# Designing a minibinder for a RelE/ParE family toxin

The target is a type II toxin-antitoxin system RelE/ParE family toxin from Verrucomicrobiota.

Target sequence: MDKVSRYRPVFADSAVAFFVSLSRRRQIRLLDRARELAADPFLVPDLTSTDADGRIISHLLTDGFVFDYWVDHAARVLAITDITDAD

Starting binder: MLVVYLYLRAEKLKELKFPDIRNGGDYIEVHFFFVENEDDNLFLFAAYEIKDRTYIYIAPVESEEEFEEEAEKLIEEFDEEFKENNYRRVR

Predicted structure:
Amino acid sequence: MDKVSRYRPVFADSAVAFFVSLSRRRQIRLLDRARELAADPFLVPDLTSTDADGRIISHLLTDGFVFDYWVDHAARVLAITDITDAD
Amino acid sequence: MLVVYLYLRAEKLKELKFPDIRNGGDYIEVHFFFVENEDDNLFLFAAYEIKDRTYIYIAPVESEEEFEEEAEKLIEEFDEEFKENNYRRVR
């Protein structure tokens, strides 16, 4: 893959709190899914919303997790702002 | 300027509390944590600020040595992004 597909998945405080609450097995699965999301930052999410600051937030259900995220193409990060358990 | 904090002691994942991370004037702070899961799974956490919010990069590591190697690699990547300045290590 080339430079355009190299994004770093990063987690906001609430997403980290969710991560640390998980079993080891689910932690590894979550990191794998986040890495996959960052590898395809142009993936069409399941739906979008607008936060209070006007930022477009993507929502994607995968592997029993709902990832809320936005993409900063200049910084090459996929910023995960929240994660919820879909199960 | 990039300022680096390296936390070399393992911390249990469920007991980890992140310090309040904020920009110190004309620099960007990055805090690296060597984090241990209860099942001896180890992680690198790199915490820094993006648009006034703290974000954390998480990567699994196999040892403290691998944590230090991964941290050095990330420091080089961050340095290229934030222009090299004097590094400060706090530990």
């Amino acid at each position: 893959m080339d430079k355009v597909s190299r994004y770093r998945p990063v987690f906001a405080d609430s997403a980290v709190a969710f991560f640390v609450s998980l079993s080891r097995r689910r932690q590894i699965r979550l990191l794998d899914r986040a890495r996959e999301l960052a590898a395809d930052p142009f993936l069409v999410p399941d739906l979008t919303s607008t936060d209070a600051d006007g930022r477009i937030i993507s929502h994607l259900l995968t592997d029993g997790f709902v990832f809320d995220y936005w993409v900063d193409h200049a910084a090459r990060v996929l910023a995960i702002t929240d994660i919820t358990d879909a199960d | 300027m990039l300022v680096v904090y390296l936390y070399l002691r393992a911390e249990k994942l469920k007991e980890l509390k992140f310090p309040d991370i904020r920009n110190g004037g004309d620099y960007i702070e990055v805090h690296f944590f060597f984090v241990e899961n209860e099942d001896d799974n180890l992680f690198l956490f790199a915490a820094y600020e993006i648009k006034d919010r703290t974000y954390i990069y998480i990567a699994p590591v196999e040892s403290e040595e691998e944590f230090e190697e991964e941290a050095e690699k990330l420091i080089e990547e961050f340095d290229e992004e934030f222009k090299e300045n004097n590094y400060r290590r706090v530990r």

All structures and binding changes here are computer predictions, not laboratory measurements.

## Round 1

We mutate the binder's L to M at position 13 and L to A at position 74. L13, in a loop, has no stable target contact; helical L74 grazes target R8. Do these mutations tend to improve or spoil binding?

Result: They are predicted to spoil it badly, so the starting design remains the running best.

Neither new residue holds the target, and binder Y55 loses target F11. These small contact changes hardly explain the drop.

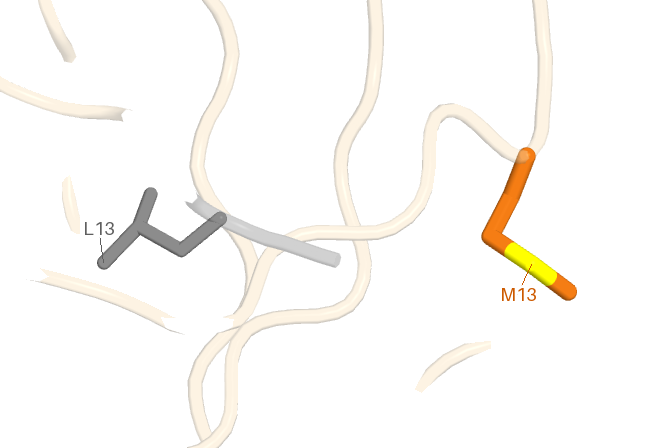
L to M at position 13, with no target residue near enough to draw; close-ups show old side chains gray, new ones orange and target residues blue. In every panel, a dashed line is a polar contact in that particular model; the text follows the consensus of the predictions, so the two can differ.

## Round 2

Next come I to A at position 56 and E to D at position 62. I56, on strand 4, touches target V16 and shares a backbone hydrogen bond with target F11; loop residue E62 makes no lasting contact. Is binding diminished?

Result: No, predicted binding is enhanced, and both mutations enter the running best.

A56 gives up V16 but keeps the backbone bond, while D62 remains uninvolved. Binder R53 gains target A12 and a salt bridge to target D13, and binder K51 escapes the like charge of target R55. A smaller side chain may let the strand settle better, though neither mutation is tested alone.

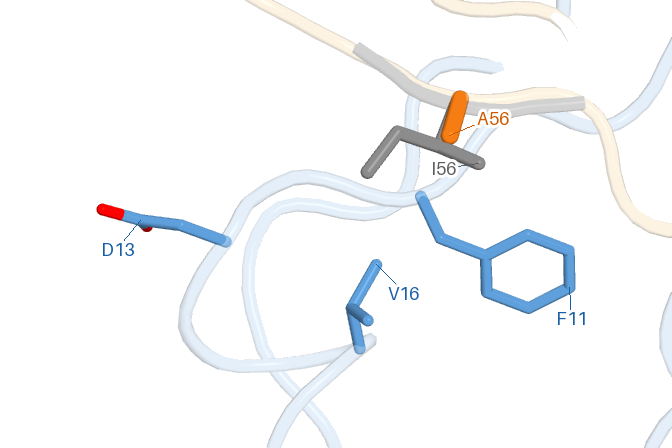
I to A at position 56, with target F11, D13 and V16.

## Round 3

Suppose we change N to D at position 41, Y to K at position 55 and K to Q at position 73. N41 touches target R24, and K73 has no stable partner. Y55, on strand 4, covers target V10, F11, A12 and A79 and hydrogen-bonds to target W70. Would this be a poorer binder?

Result: Yes, a far poorer one in the prediction.

The binder shifts. K55 retains only V10, D41 brushes target R24 and I28, and Q73 grazes target R6. A flexible, charged lysine probably cannot replace a broad ring on this nonpolar patch.

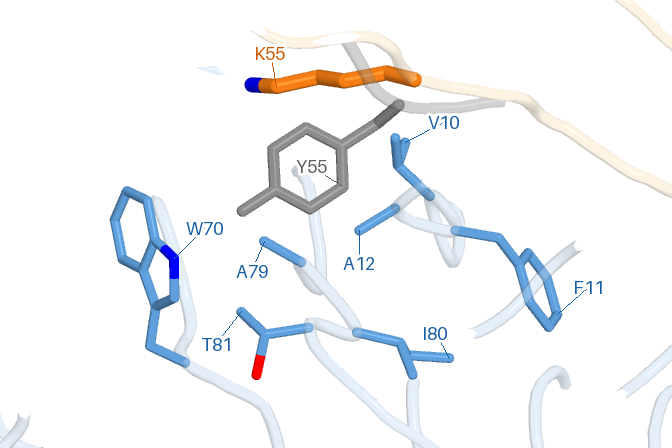
Y to K at position 55, with target V10, F11, A12, W70 and A79.

## Round 4

Consider V to I at position 3, E to D at position 84 and N to L at position 85. Only N85, on the helix, engages the target, hydrogen-bonding to its A74 backbone. How does recognition respond?

Result: Predicted recognition improves, and all three mutations join the running best.

None of the new residues holds the target, but binder F18 gains target A12 and binder F45 gains target V16. The benefit may be indirect, and its source is unclear.

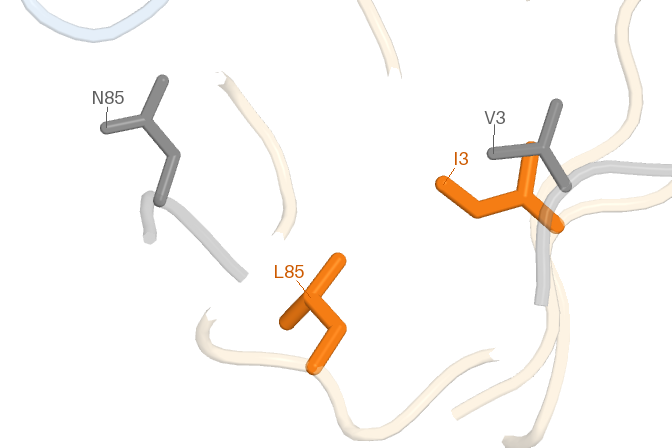
N to L at position 85 and V to I at position 3, with no target residue in range.

## Round 5

Now take F to Y at position 18 and E to H at position 81. Loop residue F18 lies against target A12, D13 and V16; helical E81 forms a salt bridge with target R8. Do these mutations do anything to binding?

Result: Yes, they greatly weaken predicted binding.

Y18 disengages, and H81 trades the salt bridge for contacts with target A75 and R76. Binder Y48 also loses its hydrogen bond to R8. Losing both the loop's grip and two partners for that arginine plausibly explains the drop.

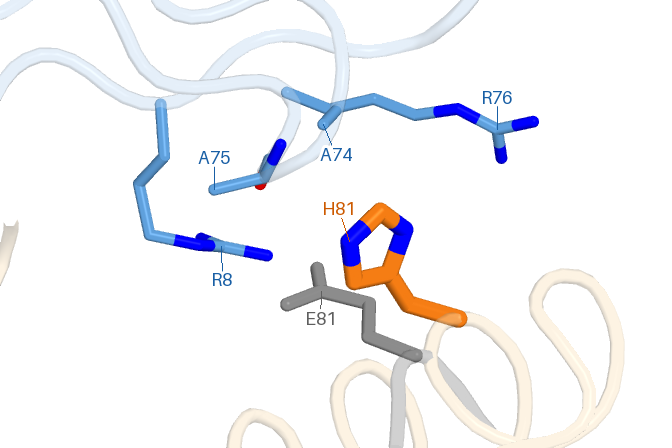
E to H at position 81, with target R8, A74, A75 and R76.

## Round 6

We try Y to F at position 7, G to P at position 24 and F to Y at position 78. Y7 and G24 lack stable target contacts, while helical F78 rests against target R8. Does this tend to help or spoil binding?

Result: It is expected to spoil it severely.

F7 reaches target V16 and V20, Y78 keeps R8, and P24 stays uninvolved. However, binder L13 loses V20, and binder F18 loses target A12 and D13. The new contacts seem a poor exchange for the loop's.

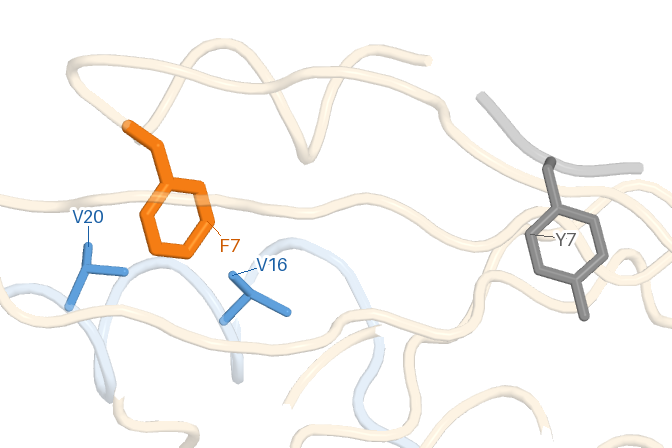
Y to F at position 7, with target V16 and V20.

## Round 7

Here P to I at position 60 accompanies F to Y at position 78. P60, on strand 4, touches target I28, and F78 touches target R8. Is binding diminished?

Result: Yes, predicted binding is greatly diminished.

I60 adds target F19 and Q27, but Y78 only skims R8, and binder F18 loses its three partners. The branched isoleucine might disturb the fit, although the tyrosine could also be responsible.

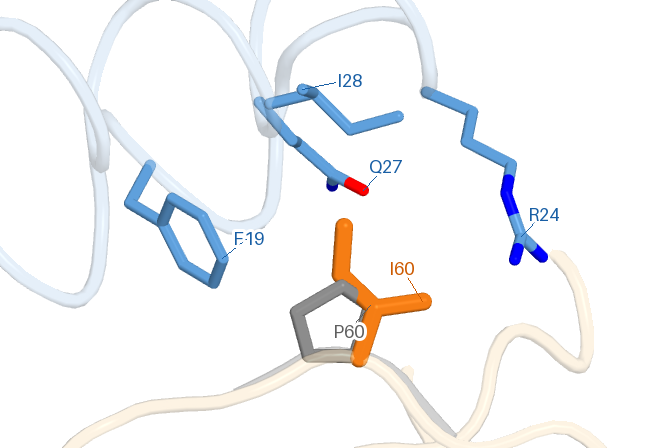
P to I at position 60, with target F19, R24, Q27 and I28.

## Round 8

Suppose we introduce K to G at position 51 and E to K at position 76. Loop residue K51 leans on target W70 and forms a salt bridge with target D72; E76 has no lasting partner. Would the binder become poorer?

Result: Yes, it is predicted to be poorer.

Neither new residue engages the target. Binder F18 disengages too, though binder E77 gains a salt bridge to target R6. Glycine offers neither lysine's hydrocarbon stem nor its charge, which probably contributes.

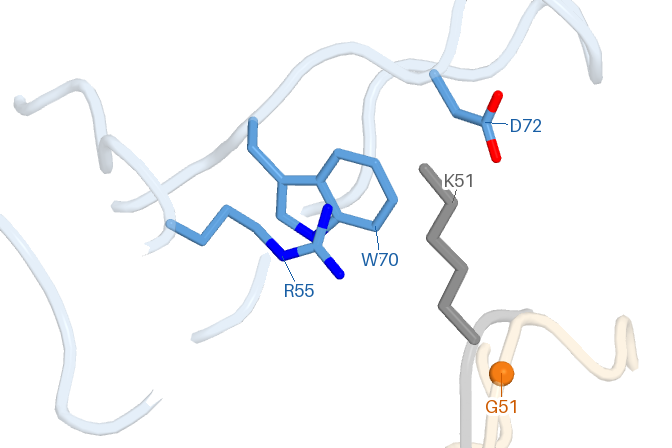
K to G at position 51, with target R55, W70 and D72.

## Round 9

Take Y to Q at position 55, E to D at position 77 and E to A at position 81. Y55 covers the patch around target V10, and both glutamates pair with target R8. What happens to recognition?

Result: Modelled recognition suffers heavily.

The binder shifts, and Q55 keeps only V10. D77 preserves its salt bridge, whereas A81 touches target A75 instead. Glutamine's resemblance to lysine here suggests that the missing ring matters, though other mutations accompany both.

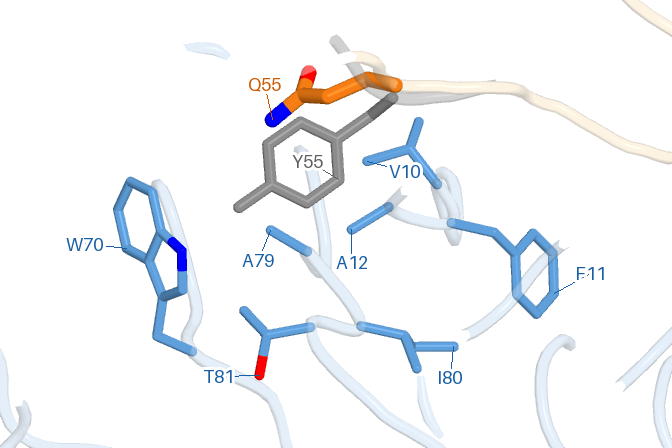
Y to Q at position 55, with target V10, F11, A12, W70 and A79.

## Round 10

We combine L to G at position 16, K to R at position 51 and E to D at position 77. L16 grazes target V16, K51 contacts target W70 and D72, and E77 pairs with target R8. Does binding change at all?

Result: Yes, predicted binding weakens sharply.

G16 loses contact, and the shorter D77 scarcely reaches R8. R51 keeps W70 but misses D72 and sits near the positive target R55. Preserving charge apparently does not guarantee a salt bridge; reach and shape matter too.

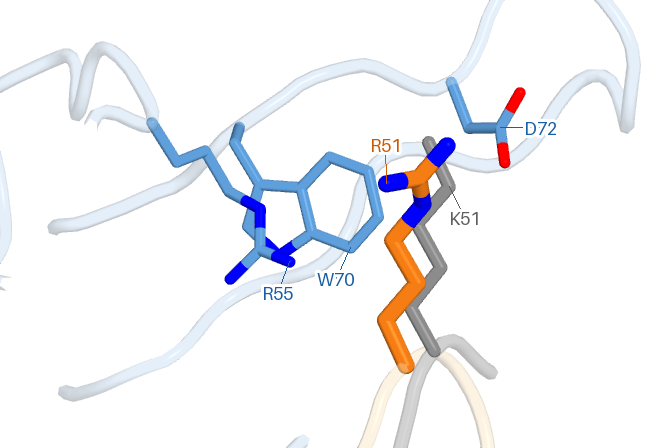
K to R at position 51, with target R55, W70 and D72.

## Round 11

Consider Y to F at position 48 and K to E at position 51. Y48, on strand 3, touches target V10 and hydrogen-bonds to target R8; K51 engages target W70 and D72. Does this tend to improve or spoil binding?

Result: It tends to spoil it in the prediction.

F48, lacking the hydroxyl, keeps only V10. E51 swaps lysine's partners for a salt bridge to target R55, which seemingly cannot offset the losses, including binder L13 and F18 contacts.

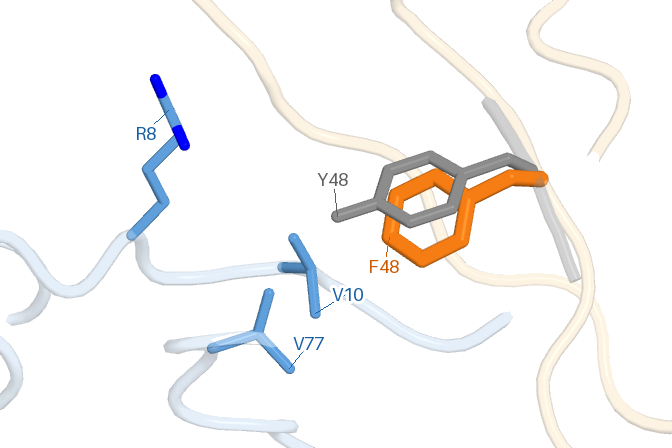
Y to F at position 48, with target R8, V10 and V77.

## Round 12

Next are F to K at position 45 and R to D at position 53. F45, on strand 3, meets target V16 and F19; R53, on strand 4, touches target A12 and pairs with target D13. Is binding diminished?

Result: Yes, computed binding falls steeply.

The binder shifts, K45 disengages, and binder D53 pairs with target R55 instead. Lysine probably suits the nonpolar helix face poorly, while aspartate would repel D13.

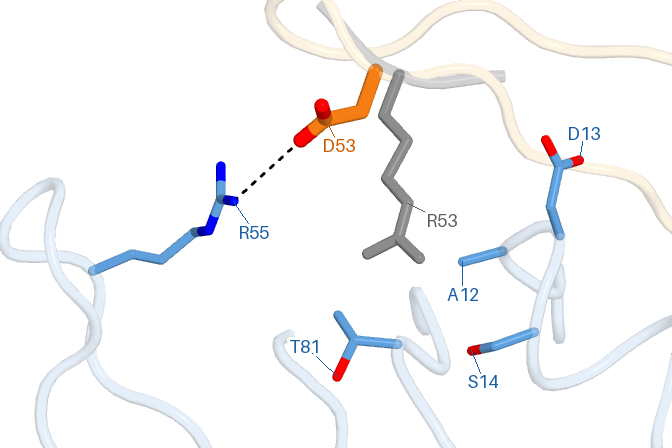
R to D at position 53, with target A12, D13, S14, R55 and T81.

## Round 13

Suppose we make F to L at position 18, R to L at position 53 and A to T at position 56. F18 and R53 both meet target A12 and D13, while A56 bonds to the backbone of target F11. Would binding be poorer?

Result: Yes, far poorer, as modelled.

T56 keeps the backbone bond, but neither leucine holds the target. Nonpolar character alone seems insufficient to replace F18's flat ring or R53's charge.

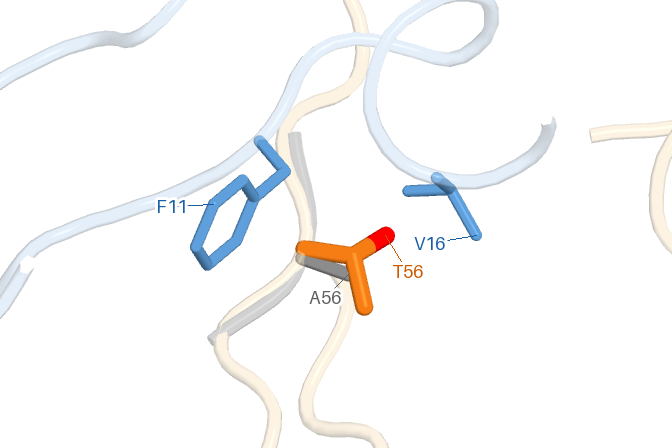
A to T at position 56, with target F11 and V16.

## Round 14

We combine F to Y at position 18, K to G at position 51 and F to Y at position 78. The original residues touch, respectively, target A12, D13 and V16; W70 and D72; and R8. How does recognition fare?

Result: Predicted recognition suffers greatly.

Y78 retains R8, but Y18 and G51 have no stable contacts. Since both tyrosine and leucine disengage at position 18, that site may need phenylalanine's particular shape and nonpolar edge.

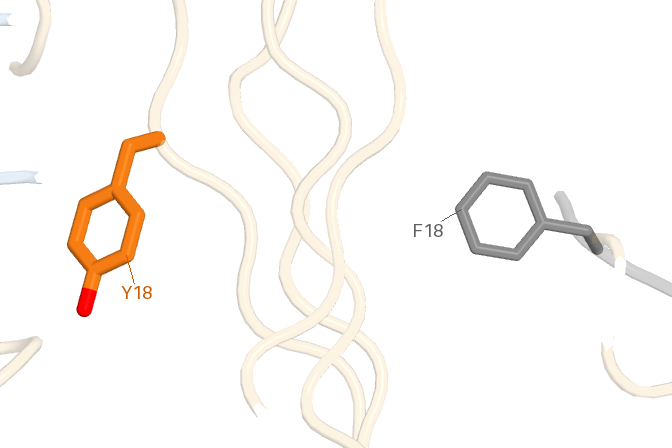
F to Y at position 18, with no target residue in range.

## Round 15

Now take L to I at position 13, K to T at position 14 and F to Y at position 43. L13 meets target F19 and V20, and K14 brushes V20. F43, on strand 3, touches target F19 and L31. Do they affect binding?

Result: Yes, they weaken predicted binding.

I13 keeps only V20, and T14 disengages. Y43 exchanges L31 for a hydrogen bond to target Q27, while binder F18 loses target A12 and D13. One new polar bond apparently cannot repay the lost packing.

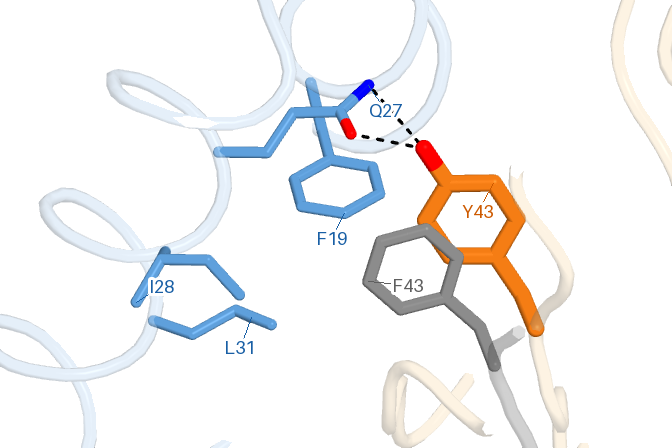
F to Y at position 43, with target F19, Q27, I28 and L31.

## Round 16

Consider D to E at position 39, Y to L at position 48 and I to A at position 58. D39 touches target R24, Y48 engages target R8 and V10, and I58, on strand 4, nestles against target F11, F19 and L31. Does binding tend to improve or deteriorate?

Result: It is predicted to deteriorate greatly.

E39 and L48 disengage, and A58 retains only F11. Alanine probably leaves this hydrophobic site underfilled.

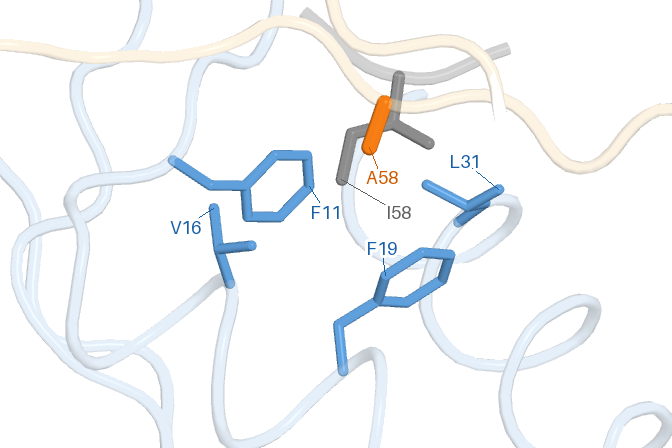
I to A at position 58, with target F11, V16, F19 and L31.

## What this target wants

The best design carries the five mutations from rounds 2 and 4. It has a confidently modelled interface and is predicted to bind far better than the start.

Final binder: MLIVYLYLRAEKLKELKFPDIRNGGDYIEVHFFFVENEDDNLFLFAAYEIKDRTYAYIAPVDSEEEFEEEAEKLIEEFDEEFKDLNYRRVR

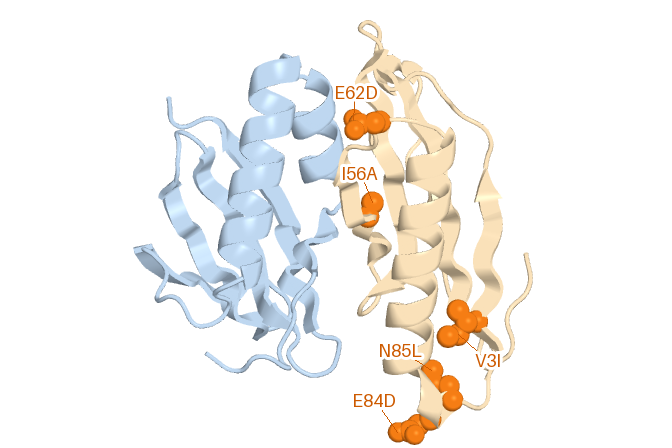
The final complex, with the target pale blue, the binder pale orange and side chains that differ from the start as orange spheres.

Because mutations always come in groups, individual preferences are inferences. The predictions favor a backbone bond from binder position 56 to target F11, with a small alanine there, and tyrosine at position 55 covering the V10 patch and bonding to target W70. They also favor nonpolar binder residues L13, F18, F43, F45 and I58 against the target surface formed by F11, V16, F19, V20 and L31.

Around these, the preferred pairings are binder K51 with target D72, binder R53 with target D13, and binder Y48, E77, F78 and E81 around target R8. The predictions argue against replacing the interface rings, shrinking I58, altering those charged partners, or gaining new contacts at the expense of the loop carrying L13 and F18.